The target is a DUF4219 domain-containing protein from Pentapetalae, and the sequence used here may be just one domain of it. The site is a largely helical surface with hydrophobic side chains and charged residues along its edges. The binder is a 90-residue, four-helix miniprotein.

Target sequence: MSFSTPPPPIFTGENYNIWAVKMKTYLQAHDLWSVVLADTEPSPLRANPTIPQIKQHNEDTVKKYKAMSCLQNGVSDIIFIRIMACDTPK

Starting binder: SSEAAEFLIEILMIFLRYASGAEFERYMRRLERRGITIDRIIRKIERILERLESRDPSDESPAEAIADRITISFLRQLIEMLREMRRAQQ

Backbone model:
């Protein structure tokens, strides 16, 4: 049953070492680990970029968003929603 | 809000780098230049816990009560791991 990729591992707070190994492996399998390590924005496009340069920039940008999405999905929606509610101003 | 999302991603990034040993000290120095320290993260978690734990149980739906218990347990485990990490760096 490999019609779709498995979801990212969810951190429940019990075994962060196990979660970290699974998340690193997941990011490596999707070619996203280097993006997480770099933790930088893709280089901005130059003036008059070539078609390959535009393509590479777009691919790097998509990888950054994919990596951030994996990390956000590493926390359950229940927890995420409650933390957002408590962090509301005033 | 985006602040809550960024907060959680930063914590997960800290744990990933700490558990993997991948440039942890360099990453933490970058956070510190942005004014983000382990102590500041712990204090924010403590404030969120105070808000969650101060809610009147009679004013909660069963779904909210379950979500709060899960979130409190998660945050308590995060703060414990951050405190361990802080001690290891002294």
């Amino acid at each position: 049953m490999s019609f779709s990729t498995p979801p990212p591992p969810i951190f429940t707070g019990e075994n962060y070492n196990i979660w970290a190994v699974k998340m690193k492996t997941y990011l490596q399998a999707h070619d996203l680990w280097s993006v997480v390590l770099a933790d930088t924005e893709p280089s901005p496009l130059r003036a008059n970029p070539t078609i390959p340069q535009i393509k590479q920039h777009n691919e790097d940008t998509v990888k950054k968003y994919k990596a951030m999405s994996c990390l956000q999905n590493g926390v359950s929606d229940i927890i995420f929603i409650r933390i957002m509610a408590c962090d509301t101003p005033k | 809000s985006s602040e809550a999302a960024e907060f959680l991603i930063e914590i997960l990034m800290i744990f990933l780098r700490y558990a993997s040993g991948a440039e942890f000290e360099r990453y933490m120095r970058r956070l510190e230049r942005r004014g983000i320290t382990i102590d500041r993260i712990i204090r924010k978690i403590e404030r969120i816990l105070e808000r969650l734990e101060s809610r009147d149980p009679s004013d909660e739906s069963p779904a909210e009560a379950i979500a709060d218990r899960i979130t409190i347990s998660f945050l308590r485990q995060l703060i414990e791991m951050l405190r361990e990490m802080r001690r290891a760096q002294q």

All structures and outcomes here are computed, with the effect of each edit inferred from a predicted interface rather than measured. Each mutant is made from, and compared with, the best design so far, called the incumbent. Edits are always in the binder, and residues belong to the binder unless marked as the target's.

Relative to the starting design, Ile9Ala makes the predicted interaction with the target stronger. In helix 1, Ile9 lies against target Met68, Leu71 and Gln72, while alanine keeps only Gln72. Nearby, Ala5 now reaches target Gln72 and Leu12 reaches target Leu71, which suggests that removing a branched side chain lets the helix settle closer. This mutant becomes the incumbent.

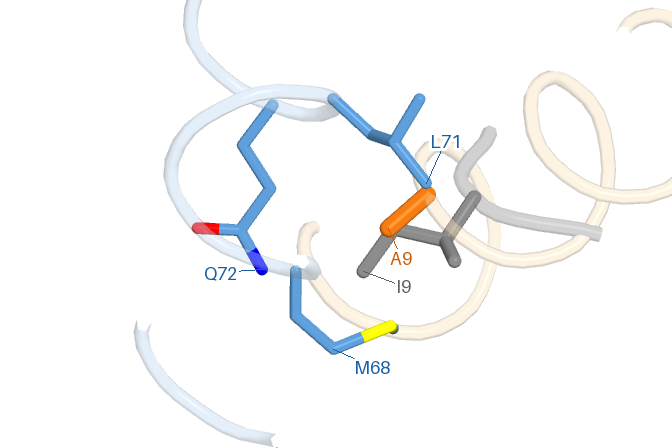
Ile9Ala beside target Met68, Leu71 and Gln72, with the old side chain gray, the new one orange and target residues blue. Here and below, any dashes link polar atoms that lie close in one sampled model; a bond that most other predictions lack is treated as absent in the text.

Ala4Met with Ser20Asn is predicted to render the binder more potent at binding the target. At the start of helix 1, Met4 adds target Ile83 to alanine's contacts with target Met84 and Asp87, though a backbone hydrogen bond to Asp87 goes. At the far end, Ser20 only grazes target Trp33, whereas Asn20 packs against target Trp33 and Lys24 and hydrogen-bonds to the backbone of target Ala20. Either longer side chain could be responsible, and both are carried forward.

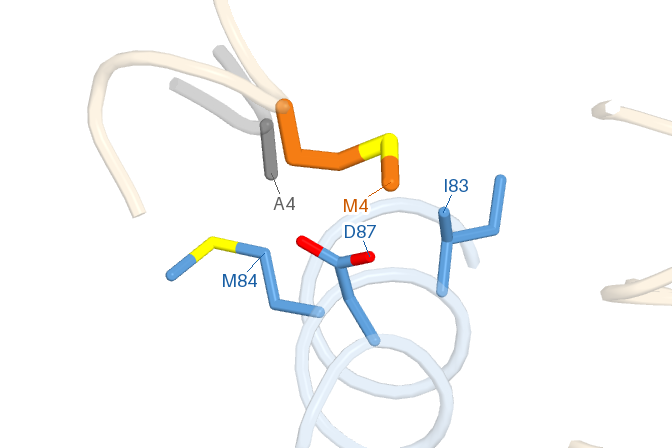
Ala4Met with target Ile83, Met84 and Asp87.

Once Phe15Leu and Lys44Arg are introduced, the design becomes a tighter binder in the prediction. Leu15 keeps phenylalanine's contact with target Phe11 and adds packing and a backbone hydrogen bond to target Tyr16. In helix 3, Lys44 has no stable partner, but Arg44 forms a salt bridge with target Asp87. Better fit and charge pairing may both contribute, and the pair joins the incumbent.

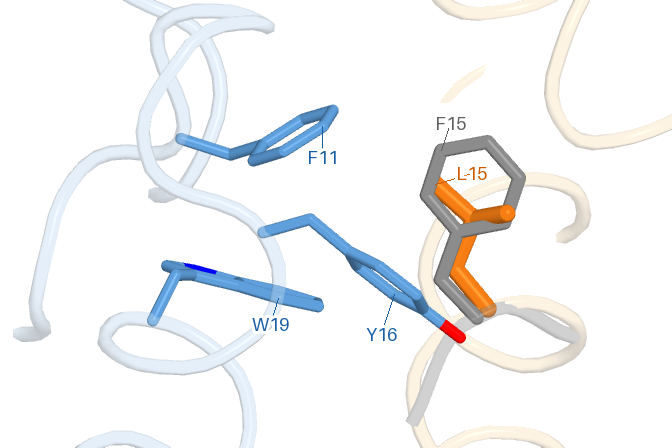
Phe15Leu with target Phe11, Tyr16 and Trp19.

Relative to the incumbent, Ser1Val with Arg17Asn makes the modelled interaction weaker. Position 1 only brushes the target with either side chain. Asn17 retains arginine's hydrogen bond to the backbone of target Val36, but loses the packing there and the salt bridge with target Asp39. The missing charge is a plausible cause, and the incumbent stays.

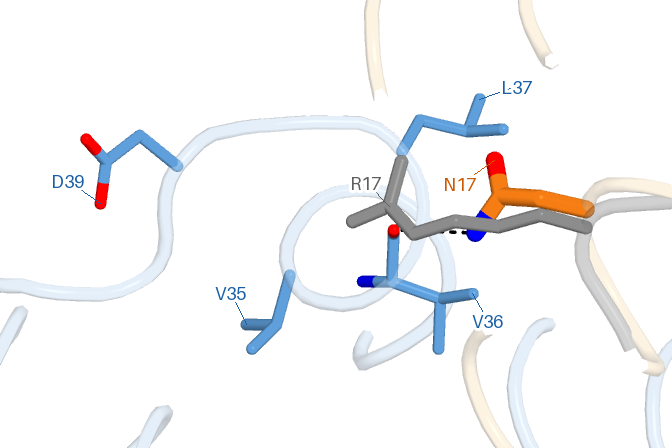
Arg17Asn with target Val35, Val36, Leu37 and Asp39.

Leu16Ile is expected to leave the binder less potent at binding the target. Leu16, in helix 1, sits among target Trp19, Ala20, Met23 and Trp33, and isoleucine loses Ala20. The two side chains are the same size, so branching next to the backbone probably suits this pocket less well. Leucine is retained.

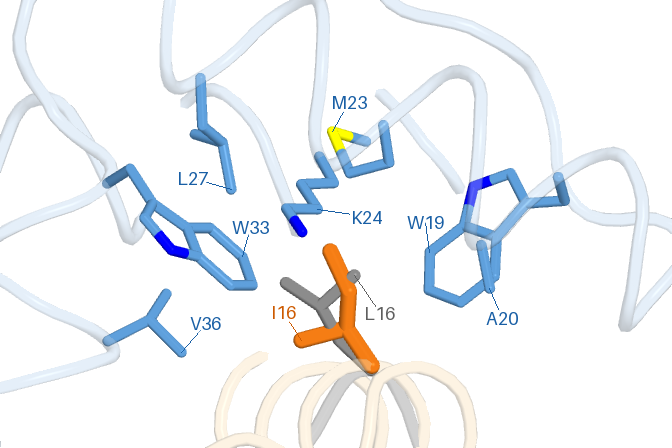
Leu16Ile among target residues including Trp19, Ala20, Met23 and Trp33.

With Met13Leu and Arg55Gln in place, the design becomes a weaker predicted binder. Met13 spans target Val36 and Leu71, while the shorter leucine reaches only Leu71. In the loop before helix 4, Gln55 replaces a like-charge approach to target Arg82 with a hydrogen bond. That looks helpful, so lost reach at position 13 is the likelier cost. Neither edit is kept.

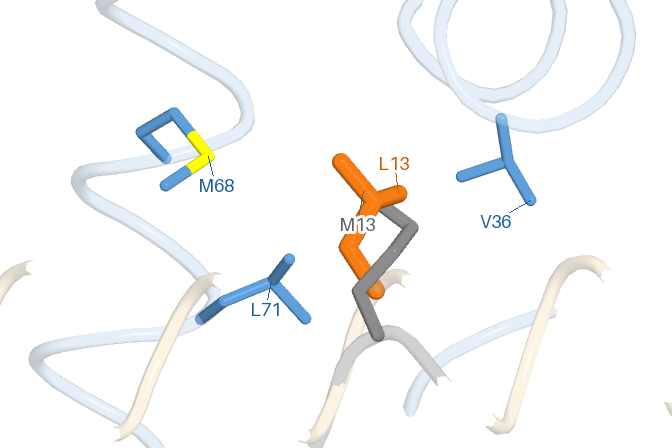
Met13Leu with target Val36, Met68 and Leu71.

Ala19Gly with Arg26Leu weakens the computed interaction relative to the incumbent. Ala19 packs against target Tyr16 and makes a backbone hydrogen bond to it, whereas glycine holds no lasting contact and may also loosen the end of helix 1. Position 26, in helix 2, skims target Asp39 before and after. The mutant is set aside.

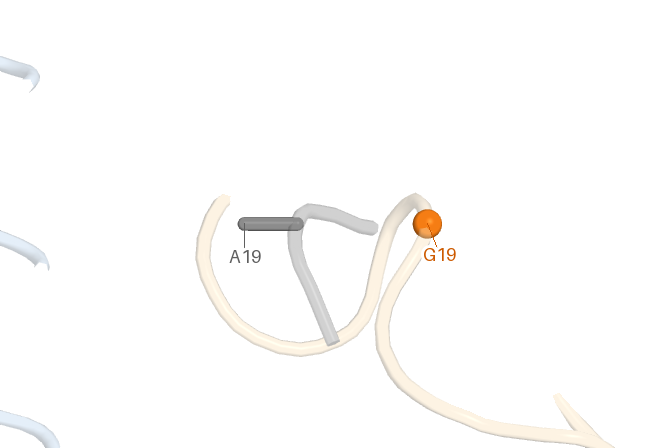
Ala19Gly, with the old binder laid onto the new pose and no target residue near enough to draw.

Leu12Val is predicted to render the binder far less potent at binding the target. From the middle of helix 1, Leu12 reaches target Phe11, Trp19, Leu71, Gly74 and Val75. Valine keeps only Trp19 and Leu71, and contacts at Ala5, Leu8 and Ala9 also go. The shorter side chain seems to underfill a central pocket and unseat its neighbours, so Leu12 stays.

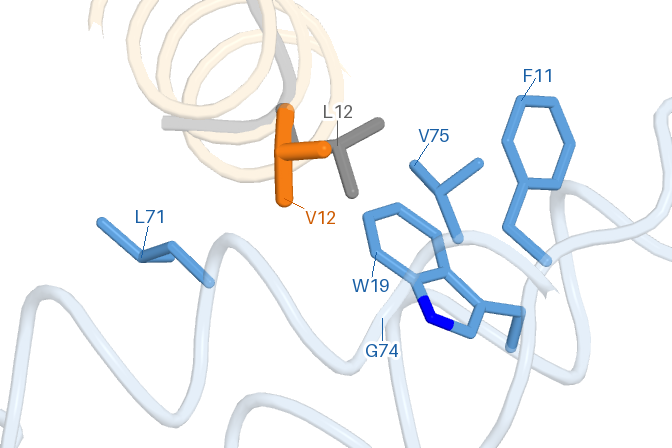
Leu12Val with target Phe11, Trp19, Leu71, Gly74 and Val75.

Once Ala19Tyr and Met81Leu are introduced, the design becomes a tighter binder as modelled. Tyr19 preserves alanine's interactions with target Tyr16 and extends over target Asn17, Ala20 and Val21. In helix 4, Leu81 touches target Phe11 and Tyr16 just as methionine does. The ring's wider coverage is the more visible explanation, although it is not tested alone. Both edits pass into the incumbent.

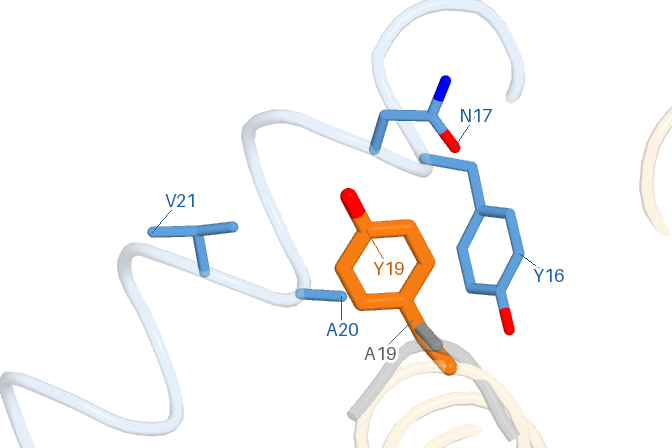
Ala19Tyr with target Tyr16, Asn17, Ala20 and Val21.

Relative to the incumbent, Arg55His with Ser73Arg makes the predicted interaction neither stronger nor weaker. His55 removes the like-charge pairing with target Arg82 and only skims that residue and target Lys90. In helix 4, Arg73 turns serine's faint contact with target Glu14 into packing and a salt bridge. These contacts do not explain the lack of gain, and the incumbent stands.

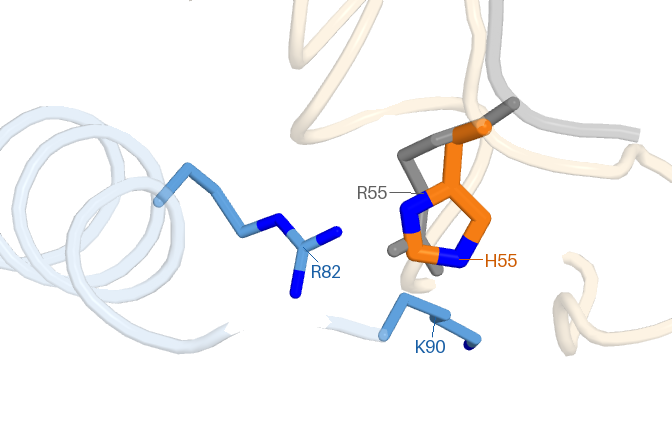
Arg55His with target Arg82 and Lys90.

Met13Arg with Arg83Lys is expected to make the binder less potent at binding the target. Arg13 still lies against target Val36 and Leu71, but brings a charge to a hydrophobic spot with no new hydrogen bond, which may be costly. Position 83, in helix 4, has no regular target partner with either residue. The edits are dropped.

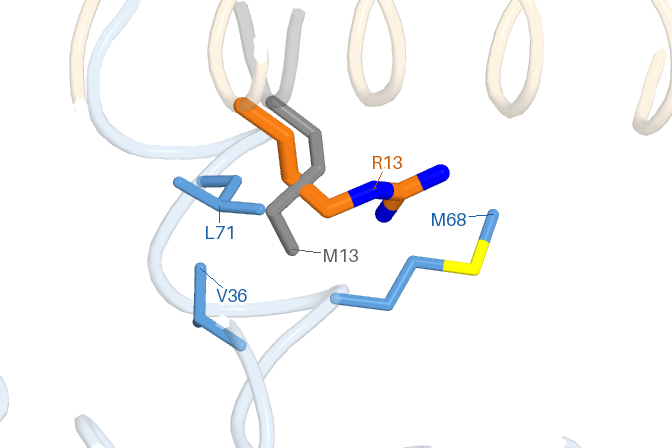
Met13Arg with target Val36, Met68 and Leu71.

Once Met4Phe and Arg55Trp are introduced, the design becomes a far weaker predicted binder. Phe4 keeps target Phe80 and Ile83 but loses Met84 and Asp87, and Leu8 also parts from target Ile83. Trp55 leaves target Arg82 to rest on target Lys90. A rigid ring may fit position 4 less well than flexible methionine, though tryptophan could share the blame. The incumbent is unchanged.

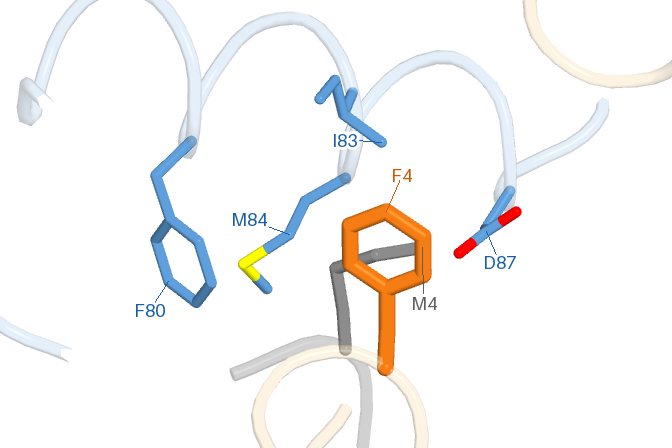
Met4Phe with target Phe80, Ile83, Met84 and Asp87.

Phe74His with Gln77Leu makes the modelled interaction far weaker than the incumbent's. In helix 4, Phe74 covers target Phe11, Thr12, Val75, Ile79 and Ile83, while histidine retains only Thr12 and Ile79. Leu77 keeps glutamine's contact with target Gly13 and adds target Glu14. The likely cause is a smaller, polar ring in a hydrophobic hollow, and neither edit is adopted.

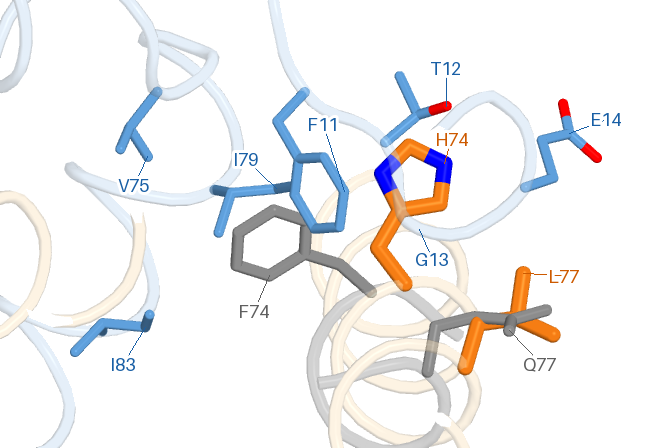
Phe74His and Gln77Leu with target residues including Phe11, Gly13, Val75, Ile79 and Ile83.

Tyr19Gly with Arg30Glu is predicted to leave the binder far less potent at binding the target. Gly19 gives up all of tyrosine's contacts, from target Tyr16 to Val21. In helix 2, Arg30 packs against target Asp39, salt-bridges to it and hydrogen-bonds to its backbone; glutamate does none of this and would repel that acid. The two losses cannot be separated, and the mutant is discarded.

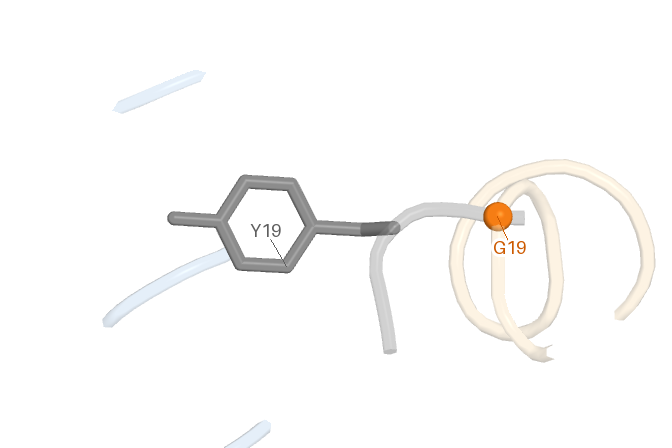
Tyr19Gly, with the old binder superposed on the new pose and no target residue close enough to show.

With Met13Arg and Ile70Ala introduced, the design becomes neither a tighter nor a weaker binder in the prediction. This time Arg13 leaves target Leu71, stays against target Val36 and hydrogen-bonds to the backbone of target Val36 and Ala38. In helix 4, Ala70 still touches target Ile79. Satisfying arginine's polar end may explain why it fares better here than earlier, though the accompanying edit also differs. The incumbent remains.

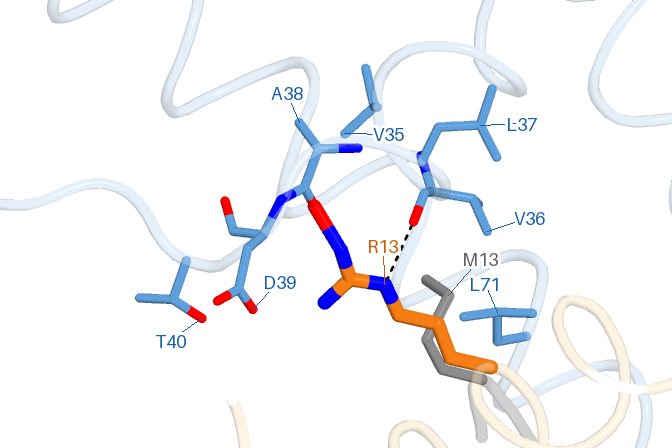
Met13Arg with target residues including Val36, Ala38 and Leu71.

Relative to the incumbent, Leu8Met with Leu81Ala makes the computed interaction far weaker. In helix 1, Met8 keeps target Phe80 and Ile83 but loses Val75. Ala81 loses target Phe11 and scarcely reaches target Tyr16, both of which leucine and methionine contact from this position. Hydrophobic packing thins on two helices, and either change could account for the drop. Both leucines are kept.

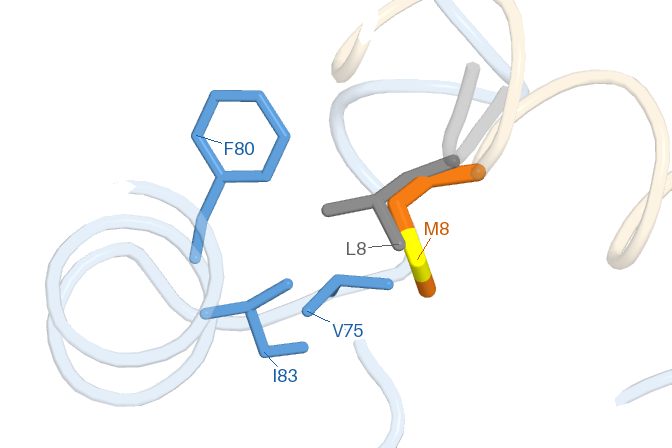
Leu8Met with target Val75, Phe80 and Ile83.

Glu23Asp with Tyr27Ile is expected to render the binder less potent at binding the target. Glu23, in a loop, and Tyr27, in helix 2, both lie against target Asp39, and Tyr27 also makes a backbone hydrogen bond with it. Asp23 loses contact and Ile27 only grazes it, so the smaller side chains probably fall short of this target loop. Neither is carried forward.

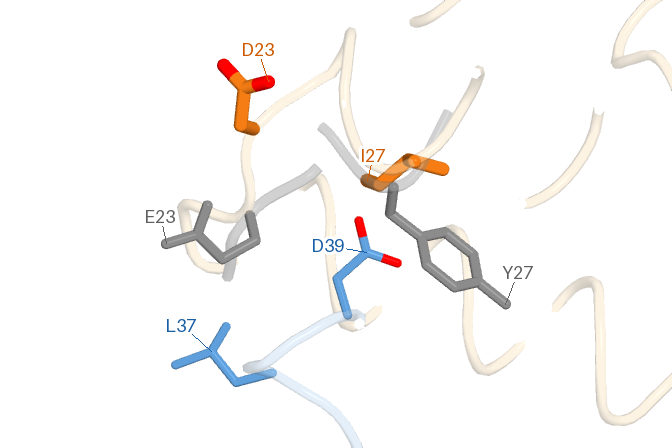
Tyr27Ile and Glu23Asp with target Leu37 and Asp39.

The best design overall carries Ala4Met, Ile9Ala, Phe15Leu, Ala19Tyr, Ser20Asn, Lys44Arg and Met81Leu. It is predicted to bind far better than the starting design, with a confidently modelled interface.

Final binder: SSEMAEFLAEILMILLRYYNGAEFERYMRRLERRGITIDRIIRRIERILERLESRDPSDESPAEAIADRITISFLRQLIELLREMRRAQQ

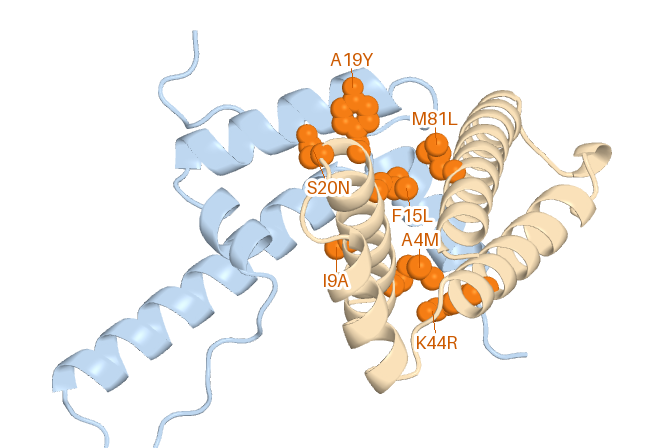
The final complex, with the target pale blue, the binder pale orange and side chains that differ from the start as orange spheres.

The predictions favor a closely fitted hydrophobic core presented by helices 1 and 4. Single edits support leucine at 12, between target Phe11, Trp19 and Val75, leucine at 16, beside target Trp19 and Trp33, and a small residue at 9, facing target Gln72. Paired edits point, less directly, to phenylalanine at 74, leucine at 8, 15 and 81, flexible methionine at 4 and 13, tyrosine at 19 and asparagine at 20.

Around that core, the predictions favor arginines at 17 and 30 facing target Asp39, with Glu23 and Tyr27 alongside, and arginine at 44 facing target Asp87. Replacing Arg55 brings no predicted gain in any pairing tried. The changes to avoid are beta-branched residues at 12 or 16 and, on the evidence of paired edits, glycine at 19, a ring at 4, a polar residue at 74, a very short one at 81, and loss of positive charge near target Asp39.